Designing a minibinder against thioredoxin

How does a small protein hold on to a surface made largely of loops? This site on thioredoxin combines exposed nonpolar side chains and backbone groups with charged residues around the rim. A binder has to cover the greasy patches while replacing the hydrogen bonds that polar groups would otherwise make with water.

Target sequence: MAIEATPANFDEQLGGPMTLVDFWADWCGPCKIMAPVLEQLEQEFGDRIKFVQFDVEQSETIPQRYKVMSIPSLVLFKDGVAKEKVTGIYPKEKLAHYLNRKLAEEK

Starting binder, 79 residues: QKYDFDIEKEGNRLRIGLYPVDKPEEYFEPIYFLIAKKSQIEEFLEEYKDDDDPNSPAYILREAMKSKKFQKELDEALQ

Predicted starting complex, target first:
């Protein structure tokens, strides 16, 4: 299950080599479409990618820090540094291919 | 493609929903944006200026910005 981050512990959740953060809100229908997709991806990739979710209503500043102004958005962090942002809805298979490609890339 | 819109104040931010209106058999989920100031839209659209995917948030927002009605209501909400 994805970790629910708070403003107080958000930076702590970015520890590790790769973290995917889902920015969402409970009034966002598209976010609810993505939730089961991300849950399935965590079952497949959770040993290699830390899955975190962040409700944007908790903070105006954290979404702004990462230039997240559309939801749902996924931000991929590598070693605590934001590397890519994926905005909108995608099928599970497309996101799985994306994650496999990112895992194959070396630093 | 045409989009209806809904702009709602939420604390110090605006919640903008863009809704497809002209293709019922191709209905898509609304696209949502949260902004506190217009410059965030300008920066987002510049960042994704080459995104020509009609289903992407950037494309849809860029199309919505062509509407004088949308821009007027956006400006009024940001005052």
């Amino acid at each position: 299950m994805a970790i629910e981050a708070t403003p107080a512990n958000f930076d702590e959740q970015l520890g590790g080599p790769m973290t995917l953060v889902d920015f969402w809100a409970d009034w966002c229908g598209p976010c609810k479409i993505m939730a089961p997709v991300l849950e399935q991806l965590e079952q497949e990739f959770g040993d290699r990618i830390k899955f975190v979710q962040f409700d944007v209503e908790q903070s105006e500043t954290i979404p702004q820090r990462y230039k997240v102004m559309s939801i749902p958005s996924l931000v991929l962090f590598k070693d605590g540094v934001a590397k890519e942002k994926v905005t909108g809805i995608y099928p599970k298979e497309k996101l799985a291919h994306y994650l496999n490609r990112k895992l194959a890339e070396e630093k | 493609q045409k989009y209806d819109f809904d702009i709602e104040k939420e604390g110090n931010r605006l919640r903008i929903g863009l809704y497809p209106v002209d293709k019922p058999e191709e209905y898509f989920e609304p696209i949502y944006f949260l902004i506190a100031k217009k410059s965030q839209i300008e920066e987002f659209l510049e960042e994704y200026k080459d995104d020509d995917d009609p289903n992407s948030p950037a494309y849809i927002l860029r199309e919505a910005m062509k509407s004088k009605k949308f821009q007027k209501e956006l400006d009024e909400a940001l005052q």

All structures and binding outcomes here come from computer prediction, not laboratory measurement. Each candidate is made from the best design so far and compared with it, and every substitution is in the binder.

1. Problem: Is predicted binding enhanced by N12D, P30M and Q40F together? Solution: No, it is diminished, and the start is kept. Binder Asn12, in a loop, makes a backbone hydrogen bond to target Glu60, while binder Pro30 and Gln40 only graze the target. The candidate cannot be placed reliably. An aspartate near Glu60 might be repelled, but any of the three substitutions could be responsible.

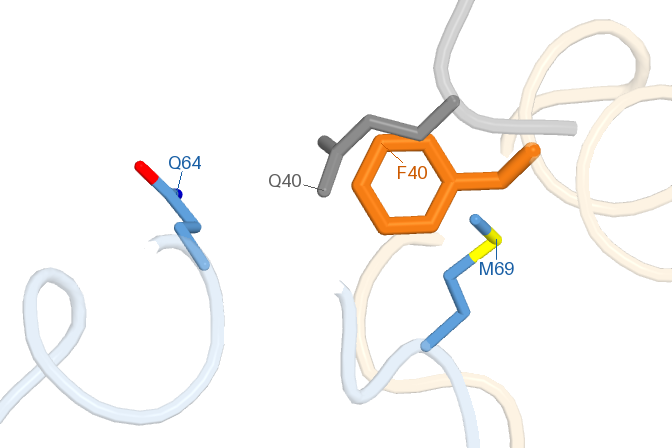
Q40F beside target Gln64 and Met69, with the old side chain gray, the new one orange and target residues blue. These views use one predicted model apiece and draw its polar contacts as dashes; the discussion ignores those that don't recur across predictions.

2. Problem: What is the expected binding outcome of E47N? Solution: Probably diminished binding, so the start stays. Glu47, on the binder's first helix, forms a salt bridge with target Lys85. With the shorter, neutral asparagine, no dependable binding mode emerges, suggesting that this charge pair helps position the helix.

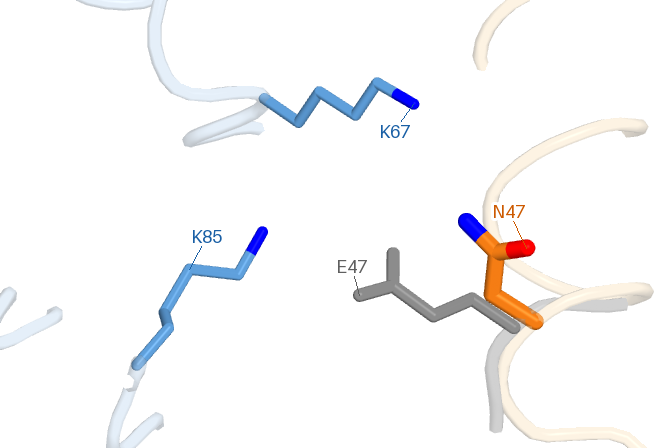
E47N with target Lys67 and Lys85.

3. Problem: Would I31G with F44W hurt the binder's grip? Solution: Yes, predicted binding weakens, and both are dropped. Binder Ile31, in the third strand, brushes target Ser70, and Phe44, on the first helix, rests against target Met69. The candidate's placement is uncertain. Glycine may loosen the strand, or tryptophan may be too bulky.

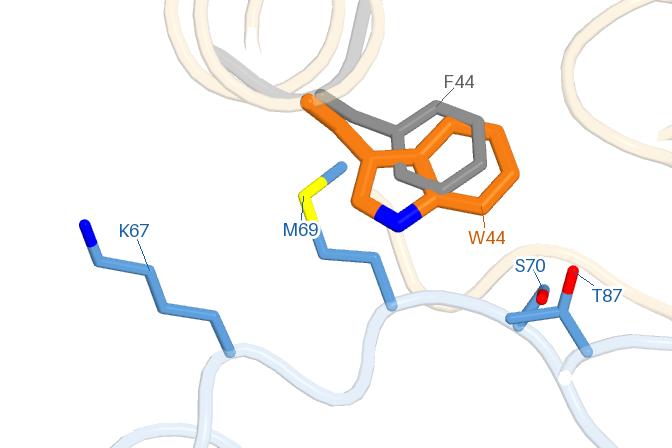
F44W among target Lys67, Met69, Ser70 and Thr87.

4. Problem: Does R13L strengthen, weaken or preserve binding? Solution: It weakens binding, by this estimate, and is discarded. Arg13, in the binder's second strand, hydrogen-bonds to the backbone of target Val56 and lies against target Glu60. Leucine offers neither a side-chain hydrogen bond nor a positive charge for this acidic patch, which may explain why no clear complex is predicted.

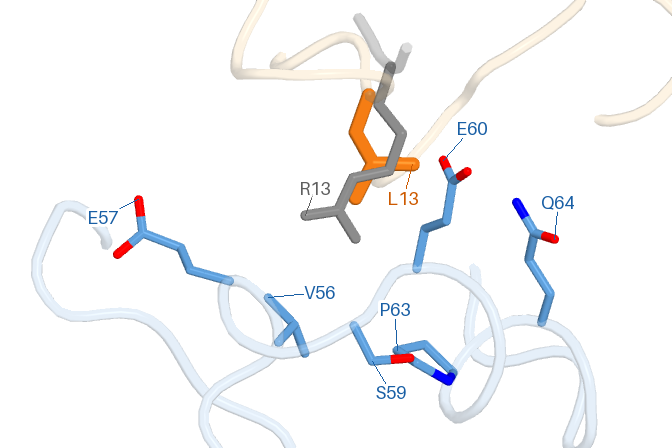
R13L near target Val56, Glu57 and Glu60.

5. Problem: Is predicted binding enhanced by E29Q with E63K? Solution: Yes, and this becomes the best design so far. In the binder's third strand, Gln29 keeps glutamate's contacts with target Pro30 and Ile89 and adds target Ile33. A neutral amide plausibly suits these nonpolar neighbors better, although binder position 63, which has no lasting target contact, could also contribute. Elsewhere, binder Arg13 trades its hydrogen bond for a salt bridge with target Glu57 and contact with target Trp27, and binder Leu34 reaches target Val68. Binder Asn12 loses its hydrogen bond, and binder Glu10 no longer sits near the like-charged Glu57.

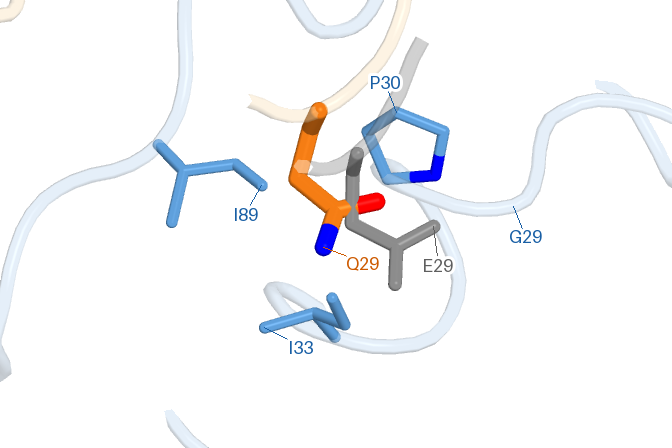
E29Q with target Gly29, Pro30, Ile33 and Ile89.

6. Problem: What is the expected binding outcome of Q40V? Solution: Probably improved binding, so valine is carried forward. Both residues, on the binder's first helix, lean on target Met69. A small nonpolar group is a reasonable neighbor for methionine, but the unchanged contacts do not explain the gain.

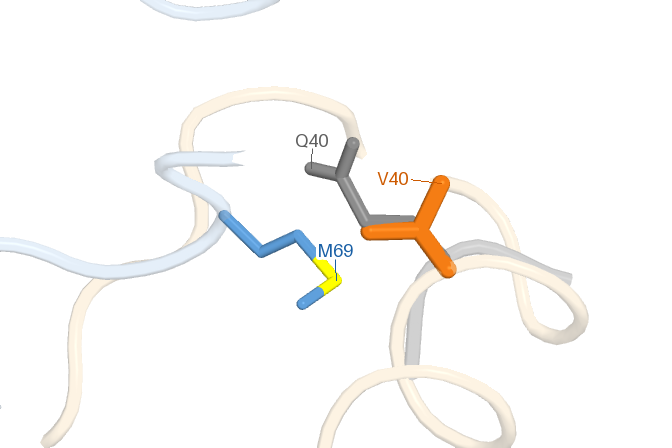
Q40V beside target Met69.

7. Problem: Would R13Q, E43D and E47A together hurt the binder's grip? Solution: Yes, predicted binding is far weaker, and none is kept. Binder Arg13, Glu43 and Glu47 form salt bridges with target Glu57, Lys67 and Lys85, respectively. The candidate neutralizes positions 13 and 47, shortens 43 and has no trustworthy placement. Lost charge pairing is a likely cause, though the effects cannot be separated here.

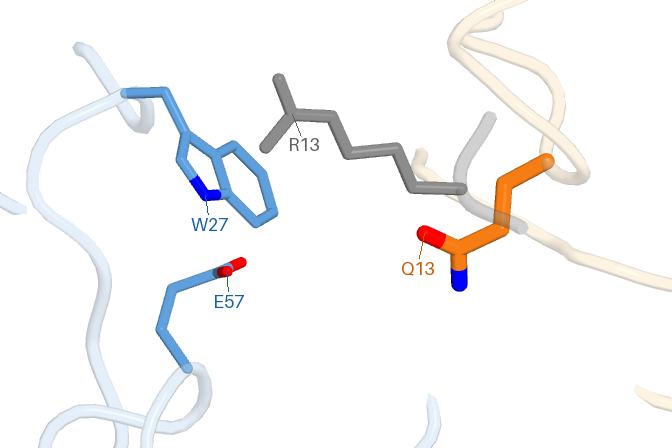
R13Q, laid onto the earlier design's pose, with target Trp27 and Glu57.

8. Problem: Do R13K, F33Y and L34R together strengthen, weaken or preserve binding? Solution: They weaken it greatly, by this estimate, and are discarded. Binder Leu34, in a loop, nestles among target Trp27, Val56, Pro63, Val68 and Ile71, and its backbone bonds to that of target Met69. Arginine would bring charge into this greasy hollow. However, Lys13 and Tyr33 also alter binder residues that touch the target, and no reliable complex emerges to distinguish them.

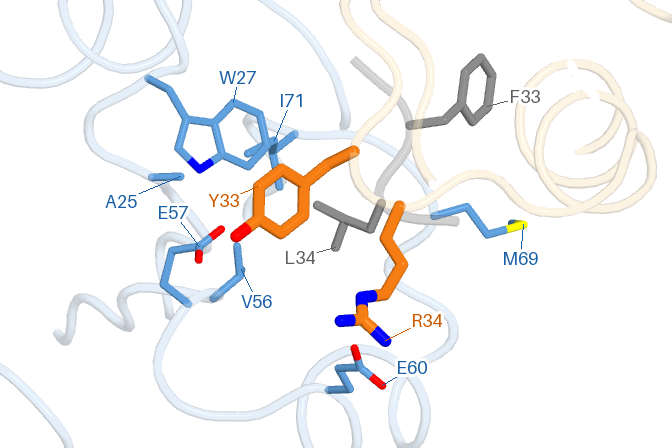
L34R and F33Y, laid onto the earlier design's pose, near target Trp27, Val56, Met69 and Ile71.

9. Problem: Is predicted binding enhanced by E43D alone? Solution: No, it is essentially unaltered, and Glu43 stays. The shorter aspartate, on the binder's first helix, loses the salt bridge to target Lys67 and only skims target Met69. That bridge appears dispensable, which points toward R13Q or E47A as the trouble in candidate 7.

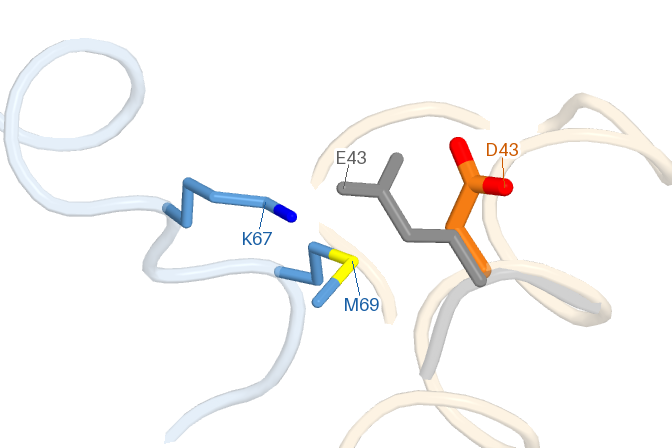
E43D with target Lys67 and Met69.

10. Problem: What is the expected binding outcome of F33Y alone? Solution: Probably much diminished binding, so Phe33 stays. In the binder's third strand, phenylalanine touches target Met69 and Ser70, whereas tyrosine keeps only Ser70. Binder Tyr32 loses its backbone hydrogen bond to Ser70, binder Arg13 and Leu34 leave target Trp27 and Pro63, respectively, and binder Glu10 again approaches target Glu57. The added hydroxyl seems to shift the whole fit, and may account for much of the loss in candidate 8.

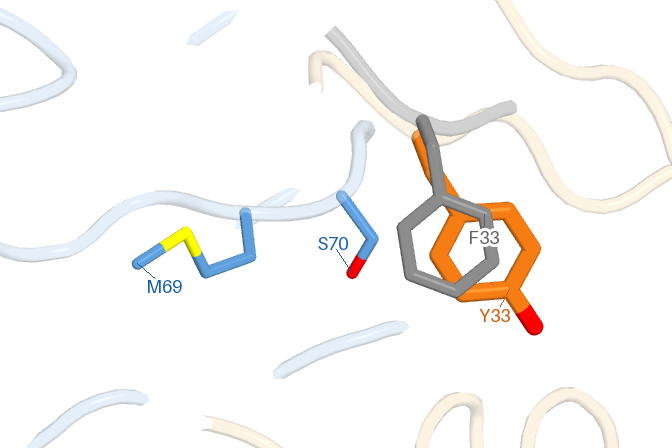
F33Y with target Met69 and Ser70.

11. Problem: Would L18I hurt the binder's grip? Solution: No, predicted binding improves, and Ile18 is adopted. Neither residue, in the binder's second strand, keeps contact with the target, so the interface offers no explanation. Isoleucine's branched side chain favors strands and may steady the fold.

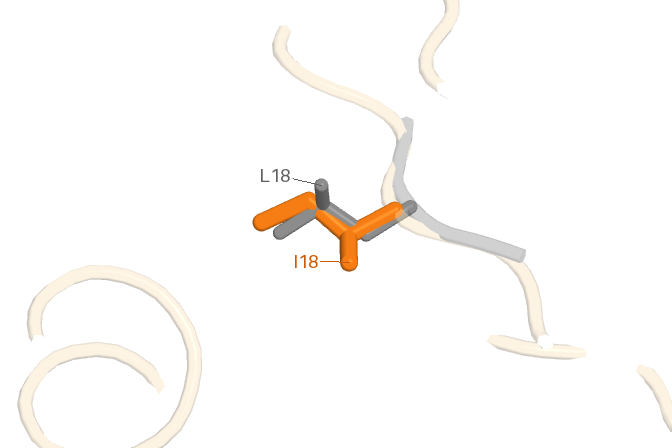
L18I, with no target residue close enough to be drawn.

12. Problem: Do P30I, V40Q and I60K together strengthen, weaken or preserve binding? Solution: They strengthen it, by this estimate, and all are carried forward. Binder Ile30 touches target Pro30, as the proline did. The restored Gln40 only grazes target Met69, and position 60, on the binder's second helix, makes no steady contact. Binder Gln29 moves from target Pro30 and Ile33 to target Gly88 and hydrogen-bonds to the backbone of target Ile89. Binder Tyr27 gains target Pro91, while binder Tyr32 loses its bond to target Ser70. Replacing proline may let the third strand settle differently, but no substitution can be credited alone.

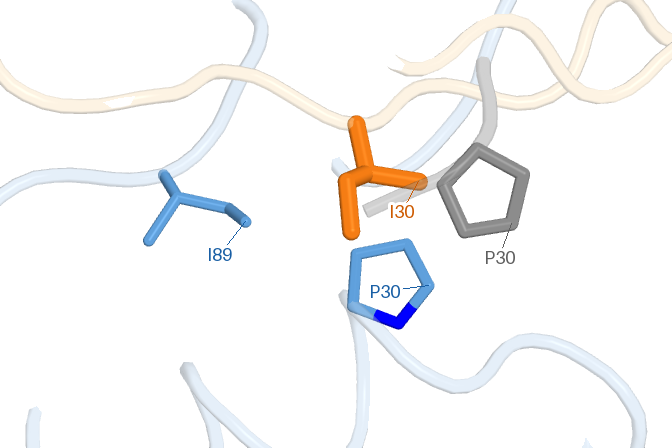
P30I with target Pro30 and Ile89.

13. Problem: Is predicted binding enhanced by Y48H with K49E? Solution: No, it is essentially unaltered, and neither is kept. Tyr48, on the binder's first helix, lies against target Lys85, a contact histidine gives up. Neighboring position 49 has no regular target partner either way. Binder Tyr27 gains a hydrogen bond to the backbone of target Ile89, which may offset a small loss.

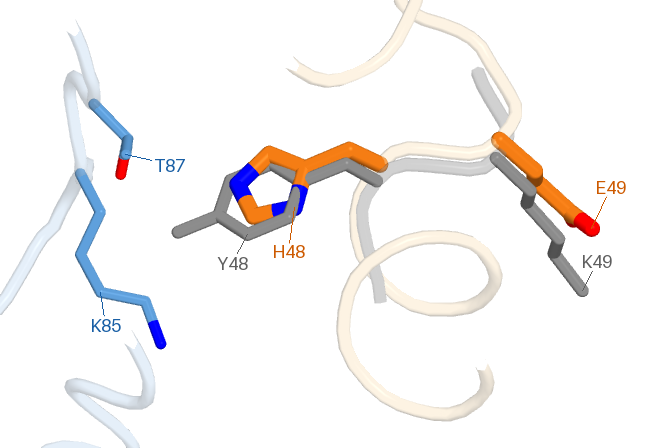
Y48H and K49E near target Lys85 and Thr87.

14. Problem: What is the expected binding outcome of K68E? Solution: Probably unchanged binding, so Lys68 stays. Neither side chain, on the binder's third helix, engages the target, which presumably makes the charge reversal harmless.

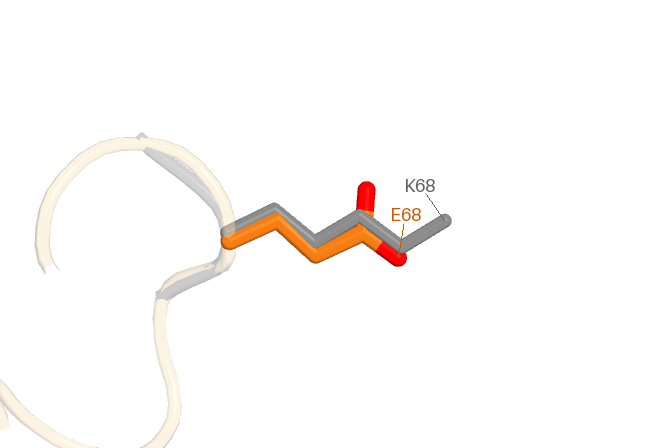
K68E, with no target residue near enough to show.

15. Problem: Would I31L with P57M hurt the binder's grip? Solution: No, predicted binding holds steady, and the best design so far stands. Binder Leu31 sits more firmly on target Ser70 than isoleucine does. On the binder's second helix, Pro57 rests on target Thr87 and Gly88, whereas methionine merely brushes target Thr87 and Tyr90. Binder Glu47 also loses touch with target Met69. Small gains and losses may cancel.

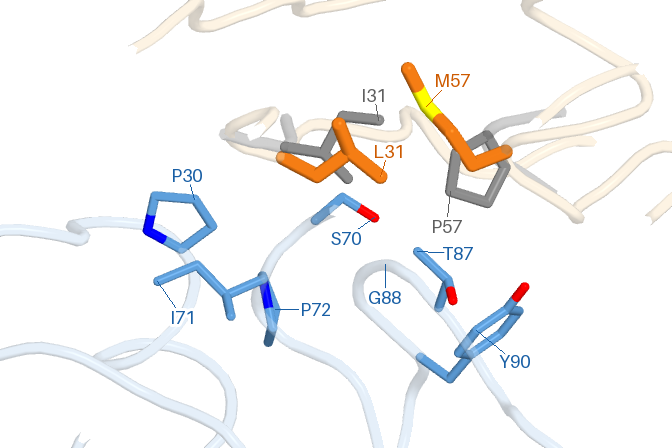
I31L and P57M near target Ser70, Thr87, Gly88 and Tyr90.

16. Problem: Do Y27L, F44Y and S56V together strengthen, weaken or preserve binding? Solution: They weaken it sharply, by this estimate, and are dropped. Binder Tyr27, in a loop, covers target Tyr90 and Pro91, binder Phe44 lies against target Met69 and Thr87, and binder Ser56 hardly meets Tyr90. The candidate's position is unresolved. Losing the ring at 27 or burying a hydroxyl at 44 could each be costly.

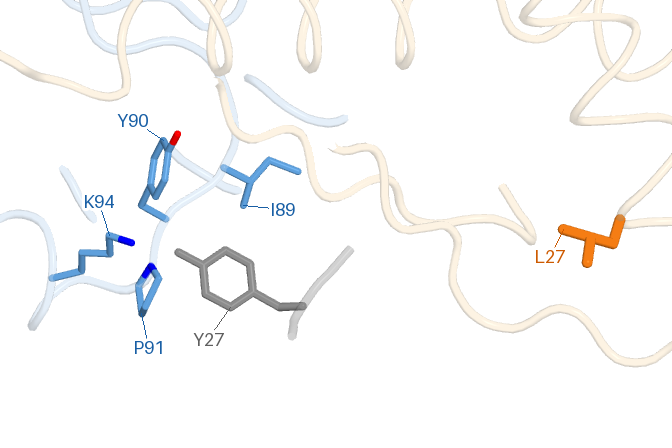
Y27L, laid onto the earlier design's pose, near target Ile89, Tyr90 and Pro91.

17. Problem: Is predicted binding enhanced by P57Q? Solution: No, it is greatly diminished, and Pro57 stays. Binder Gln57 keeps the contacts with target Thr87 and Gly88 and even adds a hydrogen bond to target Ser70, so the contacts do not explain the loss. Since methionine is tolerated in candidate 15, the cost may lie in stripping water from a polar amide.

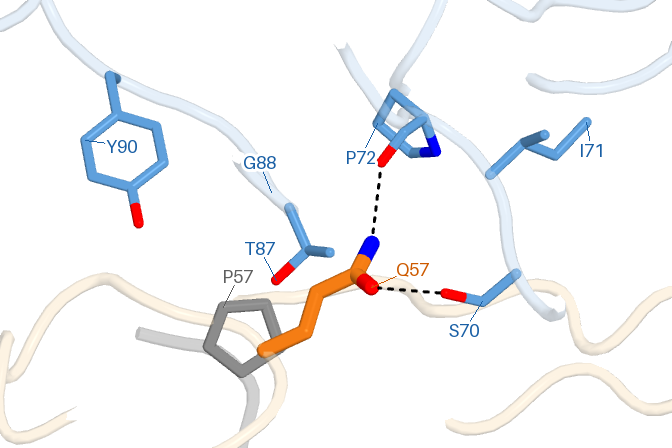
P57Q with target Ser70, Thr87 and Gly88.

18. Problem: What is the expected binding outcome of Y32E with F33Q? Solution: Probably much diminished binding, and both are discarded. Binder Tyr32 covers target Trp27, Cys28 and Pro30 and pairs its backbone with target Ile71, while binder Phe33 rests on target Ser70. With both rings replaced by polar groups, no credible complex is predicted, plausibly because the third strand loses its nonpolar face.

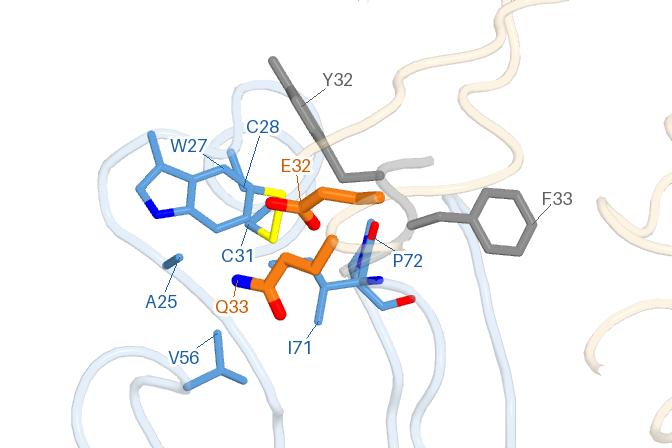
Y32E and F33Q, laid onto the earlier design's pose, near target Trp27, Cys28 and Ile71.

The best design overall is candidate 12, which differs from the start by L18I, E29Q, P30I, I60K and E63K. Its predicted binding is far better than the start's, and its interface is modelled with confidence.

Final sequence: QKYDFDIEKEGNRLRIGIYPVDKPEEYFQIIYFLIAKKSQIEEFLEEYKDDDDPNSPAYKLRKAMKSKKFQKELDEALQ

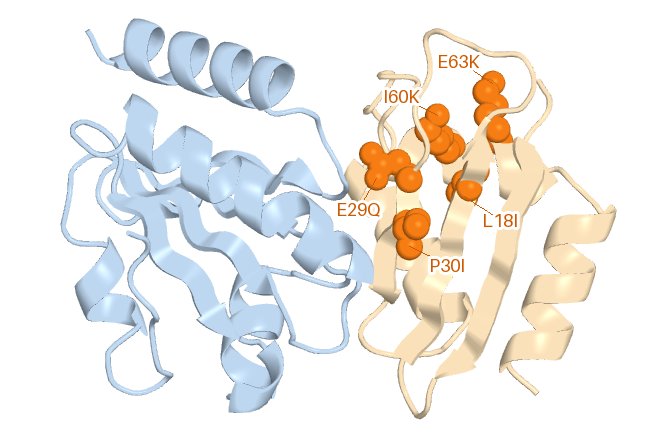
The final complex, with the target pale blue, the binder pale orange and side chains that differ from the start as orange spheres.

What does this target want? The predictions favor a binder strand and adjoining loop that hydrogen-bond to the backbone of target Ile71 and Met69, with Tyr32, Phe33 and Leu34 supplying nonpolar cover from target Trp27 to Ser70. Nearby, they favor neutral Gln29 and nonpolar Ile30, though each arrives alongside other substitutions. Binder Tyr27 and Phe28 cover target Ile89 through Pro91, Phe44 meets target Met69, and a nonpolar residue such as Pro57 suits target Thr87 and Gly88.

At the rim, the predictions favor binder Arg13 facing target Glu57 and binder Glu47 facing target Lys85. Binder Asp53 also pairs with target Lys94 but is untested, while the bridge from binder position 43 appears optional.

The clearest things to avoid are a hydroxyl on binder Phe33, glutamine at 57, and loss of charge at 13 or 47. Charge at 32 or 34 and larger rings at 44 are also suspect, though seen only in combinations. Finally, the predictions favor attention to the binder's own strands, where even a residue away from the target, such as Ile18, can improve expected binding.